# Editing a minibinder against catechol 2,3-dioxygenase

Our target is catechol 2,3-dioxygenase from *Loktanella salsilacus*.

Target sequence: MIEFMHHVQLAMPVNGEDRARAFYVDVLGFEEVEKPDILKDRGGVWFTRAGIDLHLGVEEPFIPAKKAHPAFGVASLDEAIQHLQNRKVAYRRDIDLPTIRRIYIDDPFENRIELLELLR

Starting binder: SKATIIAIRRSILETQGAINISKKKVWEFRQAGDKSEKTRAEKRHLKALEQRLSSLWEQLEAALEEAAANQ

The two are predicted to dock like this:
Amino acid sequence: MIEFMHHVQLAMPVNGEDRARAFYVDVLGFEEVEKPDILKDRGGVWFTRAGIDLHLGVEEPFIPAKKAHPAFGVASLDEAIQHLQNRKVAYRRDIDLPTIRRIYIDDPFENRIELLELLR
Amino acid sequence: SKATIIAIRRSILETQGAINISKKKVWEFRQAGDKSEKTRAEKRHLKALEQRLSSLWEQLEAALEEAAANQ
Repeated sequence: MIEFMHHVQLAMPVNGEDRARAFYVDVLGFEEVEKPDILKDRGGVWFTRAGIDLHLGVEEPFIPAKKAHPAFGVASLDEAIQHLQNRKVAYRRDIDLPTIRRIYIDDPFENRIELLELLR
Repeated sequence: SKATIIAIRRSILETQGAINISKKKVWEFRQAGDKSEKTRAEKRHLKALEQRLSSLWEQLEAALEEAAANQ
């Protein structure tokens, strides 16, 4: 029935596009993609990387979720942590699971993002 | 080694990304009603990627077991 994940939608406040770019492009290494012409008069910004399509849409009022989040895989969590530290991005560790170890970061809007490394 | 494990993880992540891209292409061709060799070729490519991913998981498990045994 479900065959693949087409994209993930996150929310941001009005006028958040430049802050989203500074984080998702400059820190996380996504590329911005052009929205379809039919949607260009709406706020928001779209990103892609490594088969992951991520949409930031404007929501008013905006309230970040406290628990809901996407999770992205990294080849080395230690290297990802060093990258974040070099850019002064705060991260939080959580308990290891049998198949992954992981950290959490927040985007500029307090959306939670998980970064994880495969253990098996 | 640690470098070997990181390389295998990178290959897994790259292969997962390629699988998602290939699945999206197959879906798009099917929605367009395409029945040409283009669709068949993409389905074969997707299958090969899925087999590669399965092999990479086995390699990762073996590399992690070897690293643990040397601790």

Every structure and binding effect here, however plausible, is computed rather than measured.

## I6L+R9L

We compare each mutant with the parent sequence, the best design so far. Here, binder I6, touching target A75 and S76, becomes leucine. So does R9, which contacts target A75, forms a salt bridge with E117 and hydrogen-bonds to the L118 backbone.

The predicted loss is large, and no reliable bound arrangement emerges. Leucine cannot make arginine's polar bonds, a likely cause, though either edit could contribute.

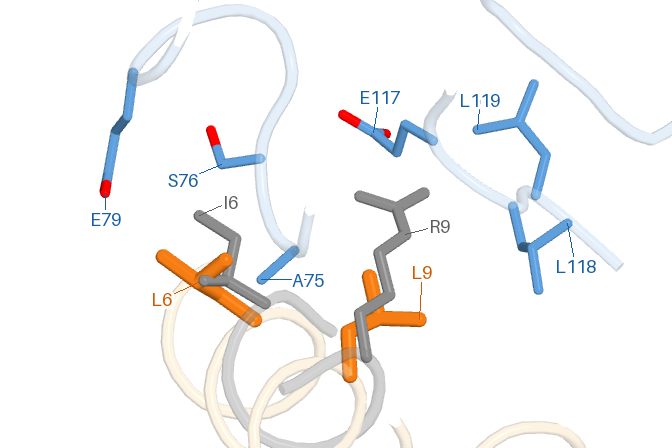
I6L+R9L near target A75, S76, E117 and L118, with old side chains gray, new ones orange and target residues blue. Throughout, dashed lines are the polar contacts of just the one model drawn; the text goes by what most predictions agree on, which may be fewer bonds.

## K25R

Next we exchange one positive side chain for another at binder K25, which has no lasting contact with the target.

Predicted binding is essentially unchanged, and we keep lysine. Arginine finds no steady partner either, which probably explains the indifference.

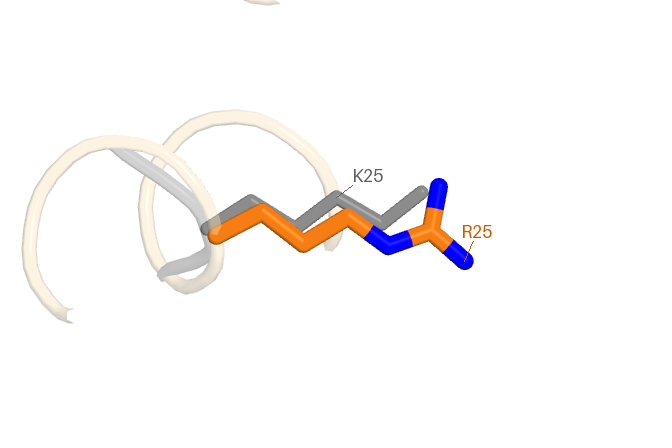
K25R, with no target residue near enough to draw.

## L13K

Binder L13 rests against target G73, V74 and A75. What happens when it becomes lysine?

This is predicted to diminish binding sharply, leaving no dependable model of the complex. Presumably lysine pays to shed its water on this uncharged patch and gets little back.

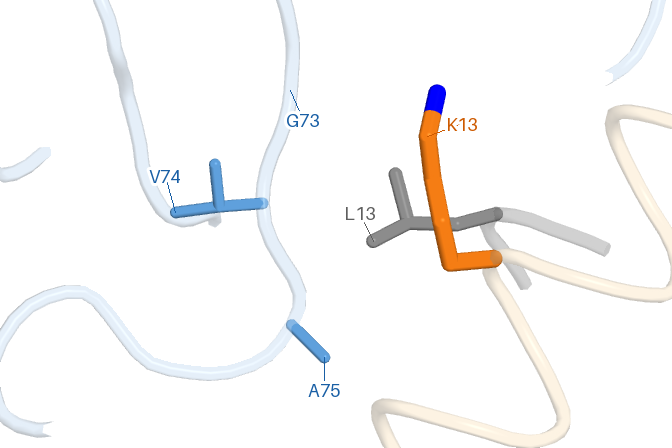
L13K beside target G73, V74 and A75.

## R10D+L60K

Now we reverse the charge of binder R10, which touches target A75, and add a charge at L60, which grazes target R120 from the second helix.

The mutant is a poorer predicted binder. D10 still touches A75, K60 contacts R120 and hydrogen-bonds to its backbone, and binder E61 gains a salt bridge with R120. Aspartate near target E79 may cost more than these bonds return, but we cannot separate the edits.

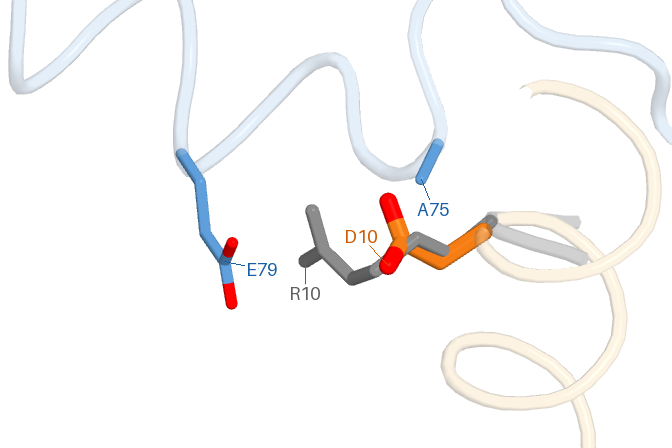
R10D with target A75 and E79.

## K23Y

Binder K23 lies against target F4. Tyrosine puts an aromatic ring in place of its flexible chain.

The predicted effect is strongly negative. The binder can no longer be placed with confidence, so we have no contacts to explain why; perhaps the rigid ring fits badly.

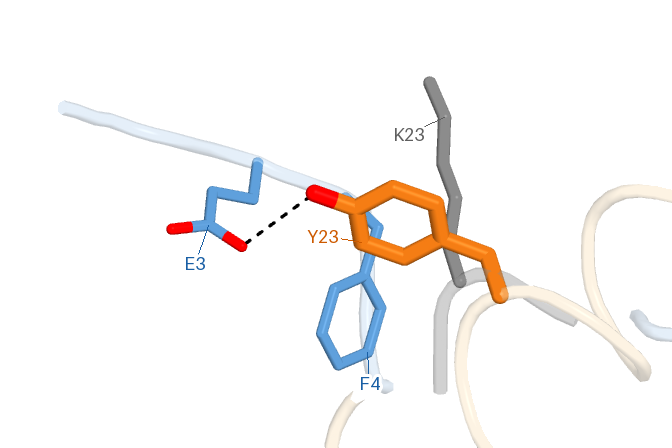
K23Y next to target E3 and F4.

## K24L

Its neighbor K24 touches target F4 and H6, hydrogen-bonds to the H6 backbone and forms a salt bridge with D53. We make it leucine.

That is expected to hurt. Only the F4 contact survives, suggesting that this position needs lysine's reach and charged tip as well as its hydrocarbon stem.

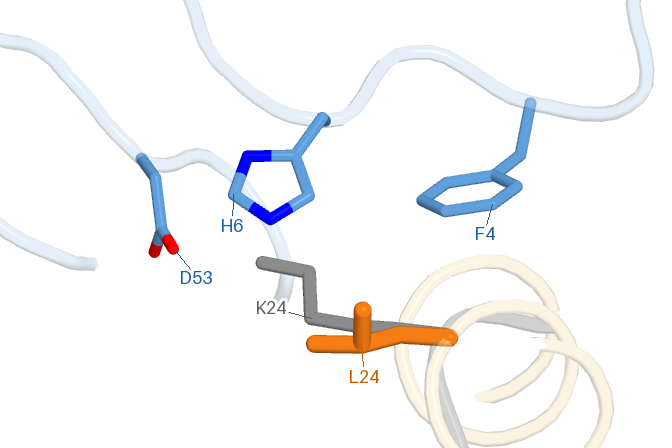
K24L among target F4, H6 and D53.

## R9S

Let's change binder R9 alone, putting serine where arginine reaches target A75, E117 and the L118 backbone.

We get a predicted loss. Serine merely brushes A75, apparently too short to replace the hydrogen bond, and it has no charge to offer E117.

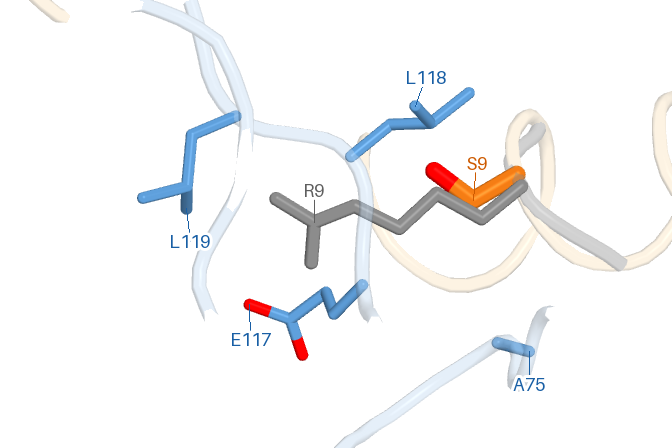
R9S with target A75, E117, L118 and L119.

## I6E

Here glutamate replaces binder I6, the hydrophobic residue against target A75 and S76.

The edit is predicted to diminish binding. E6 sits near target E79, where like charges probably repel. Binder R9 gains a hydrogen bond to the target's L119 backbone but fits less closely against E117. Binder K2 loses its salt bridge to target D78, and binder N20 its hydrogen bond to target M5.

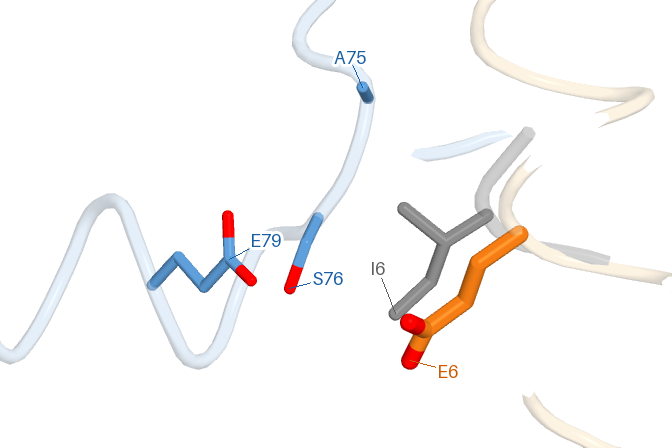
I6E near target A75, S76 and E79.

## I6T+K23R

This mutant puts threonine at binder I6, over target A75 and S76, and arginine at binder K23, beside target F4.

Together, their predicted effect is negative. R23 keeps the F4 contact, while T6 retains only A75. The smaller, more polar threonine may cover the patch less well, although arginine could share the blame.

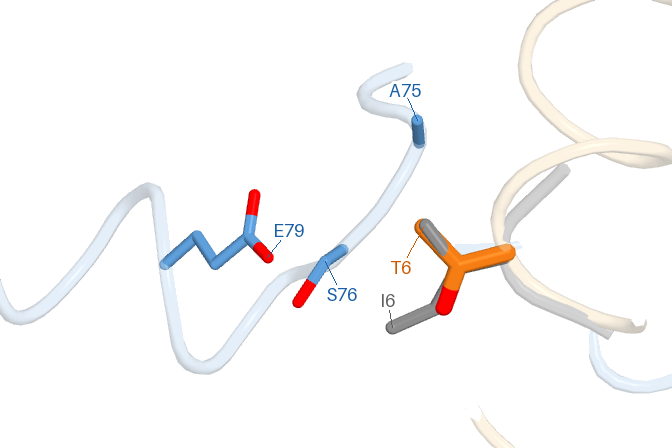
I6T alongside target A75, S76 and E79.

## I6V+K23M

Take the same positions with nonpolar replacements: valine where binder I6 meets target A75 and S76, methionine where binder K23 meets target F4.

This pair is also expected to hurt. V6 touches only S76, M23 touches target E3 and F4, and binder N20 loses its bond to the target's M5 backbone. Isoleucine's ability to span both residues may matter, but neither edit is isolated.

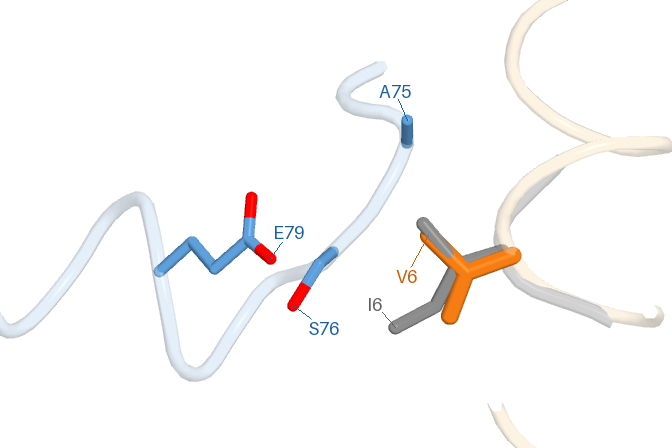
I6V with target A75, S76 and E79.

## L64F

Over on the second helix, binder L64 only skims target L119 and R120. We enlarge it to phenylalanine.

This is predicted to boost binding, and the mutant becomes the parent sequence. F64 settles against both residues, so its broader surface plausibly fills space that leucine leaves open. Elsewhere, binder R9 gains a hydrogen bond to the target's A75 backbone, while binder K2 loses its salt bridge to target D78.

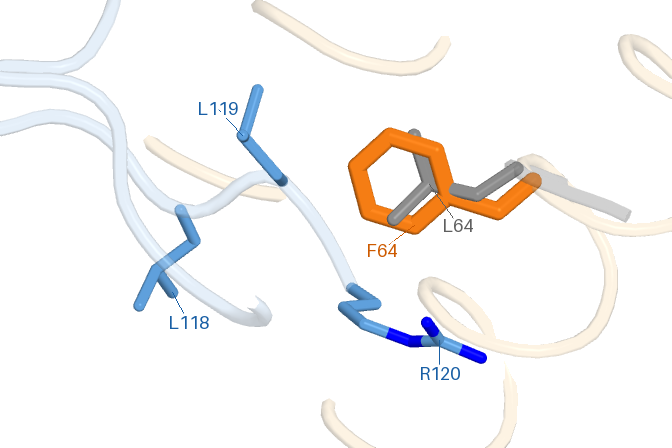
L64F beside target L118, L119 and R120.

## K23R

With F64 in place, we try arginine alone at binder K23, keeping the positive charge next to target F4.

The result is a poorer predicted binder. R23 still touches F4, but binder I6 loses contact with target A75. The bulkier tip might shift the helix; the local contacts offer no explanation.

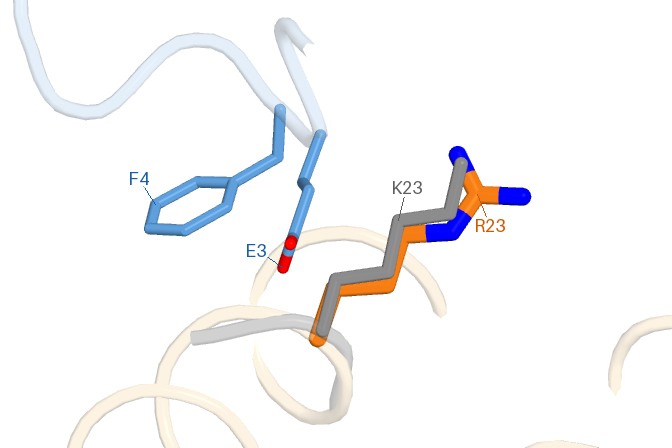
K23R near target E3 and F4.

## N20F+F64Y

Binder N20, which hydrogen-bonds to the target backbone at M5 and G51, becomes phenylalanine. Binder F64, against target L119 and R120, becomes tyrosine.

We see a large predicted loss, with no trustworthy placement of the binder. Trading a small, hydrogen-bonding amide for a bulky ring seems the likelier cause, though we cannot rule out tyrosine's hydroxyl.

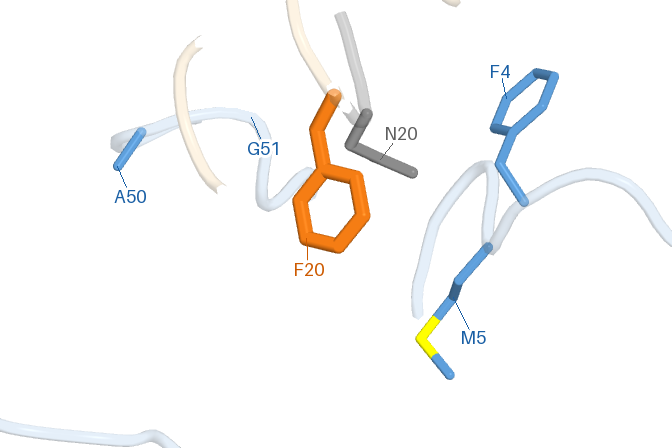
N20F among target F4, M5, A50 and G51.

## R10W

In the current parent sequence, binder R10 touches target A75 and also forms a salt bridge with E79. Suppose we make it tryptophan.

The predicted effect is negative. W10 keeps A75 but cannot pair with E79, which suggests that positive charge is useful here and fits the earlier mutant containing R10D.

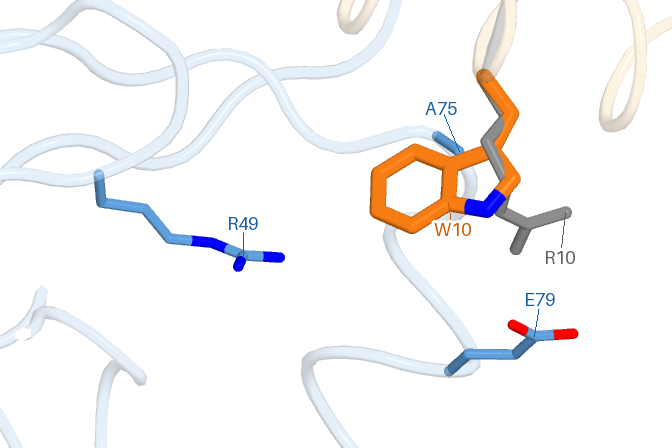
R10W with target R49, A75 and E79.

## I21L+L60T

Leucine now replaces binder I21, against target G51, and threonine replaces binder L60, which in this parent sequence leans on target L118.

The combination is predicted to diminish binding. L21 still meets G51, but T60 has no steady partner. Target A75 also loses its contact with binder I6 and its hydrogen bond from binder R9. Less hydrophobic surface at position 60 may be responsible, though I21L could contribute.

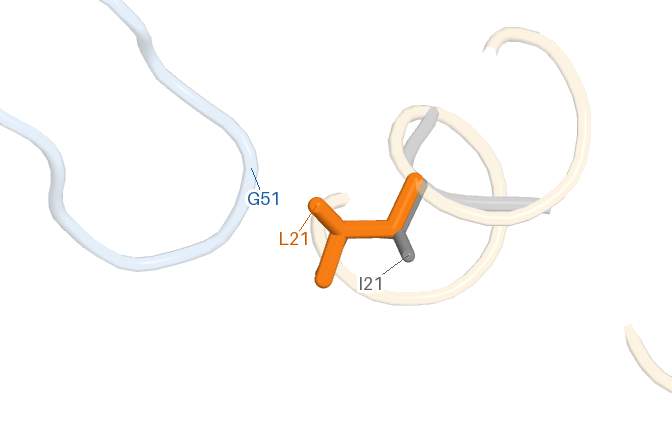
I21L next to target G51.

## L60F+F64L

Here two binder residues trade places: L60, against target L118, becomes phenylalanine, and F64, against target L119 and R120, returns to leucine.

The swap is expected to help, so we carry both edits forward. F60 contacts L118, L119 and R120 together, L64 touches R120, and binder R9 now also lies against L118. One helical turn earlier, the ring seems better placed to cover this stretch of the target.

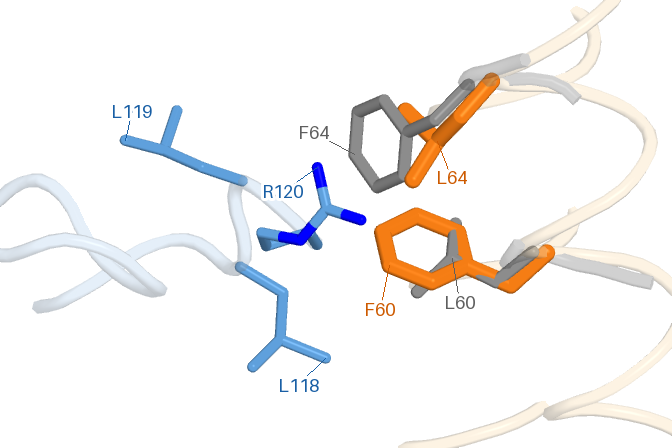
L60F+F64L beside target L118, L119 and R120.

## I21M

Binder I21 rests on target G51, and methionine offers a longer, unbranched alternative.

The predicted effect is about neutral, so isoleucine stays. M21 makes the same contact; glycine has no side chain, and its exposed backbone may accommodate either shape.

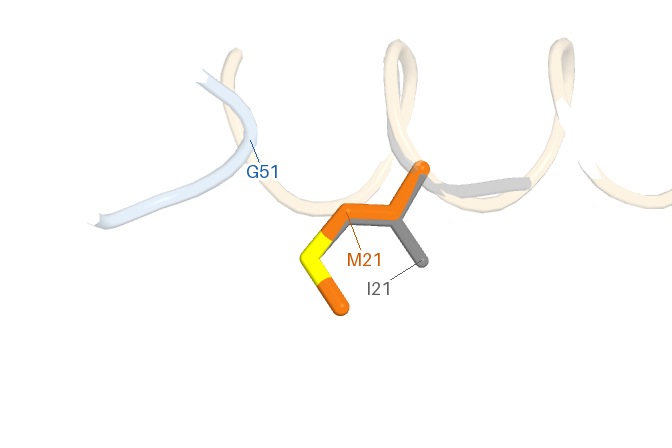
I21M with target G51.

## What this target wants

Our best design is the L60F+F64L mutant, a far better predicted binder than the start. Because position 64 is back to leucine, its only net edit is L60F.

Final binder: SKATIIAIRRSILETQGAINISKKKVWEFRQAGDKSEKTRAEKRHLKALEQRLSSLWEQFEAALEEAAANQ

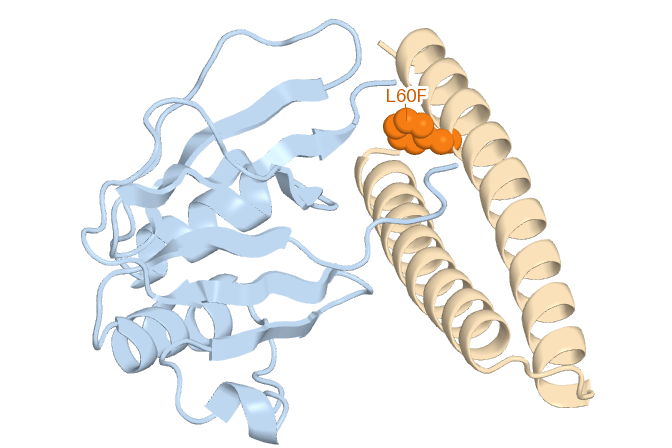
The final complex, with the target pale blue, the binder pale orange and the L60F side chain as orange spheres.

On the binder's first helix, the predictions favor hydrophobic I6 and L13 over target G73 to S76, with isoleucine or methionine at position 21 against target G51. Around them, they favor polar side chains with specific partners: R9 for target E117 and nearby backbone, R10 for target E79, N20 for the target's M5 and G51 backbone, and K24 for target H6 and D53. Lysine remains the preferred residue at position 23, beside target F4. Binder W27 also meets F4, and binder R30 pairs with target E3, though neither is tested here.

On the second helix, the predictions favor phenylalanine against target L118 to R120, better at position 60 than at 64, flanked by binder W57 and L64. They disfavor a positive charge at binder position 13, a negative charge near target E79, tyrosine or arginine at position 23, and giving up the salt bridges of R9, R10 or K24.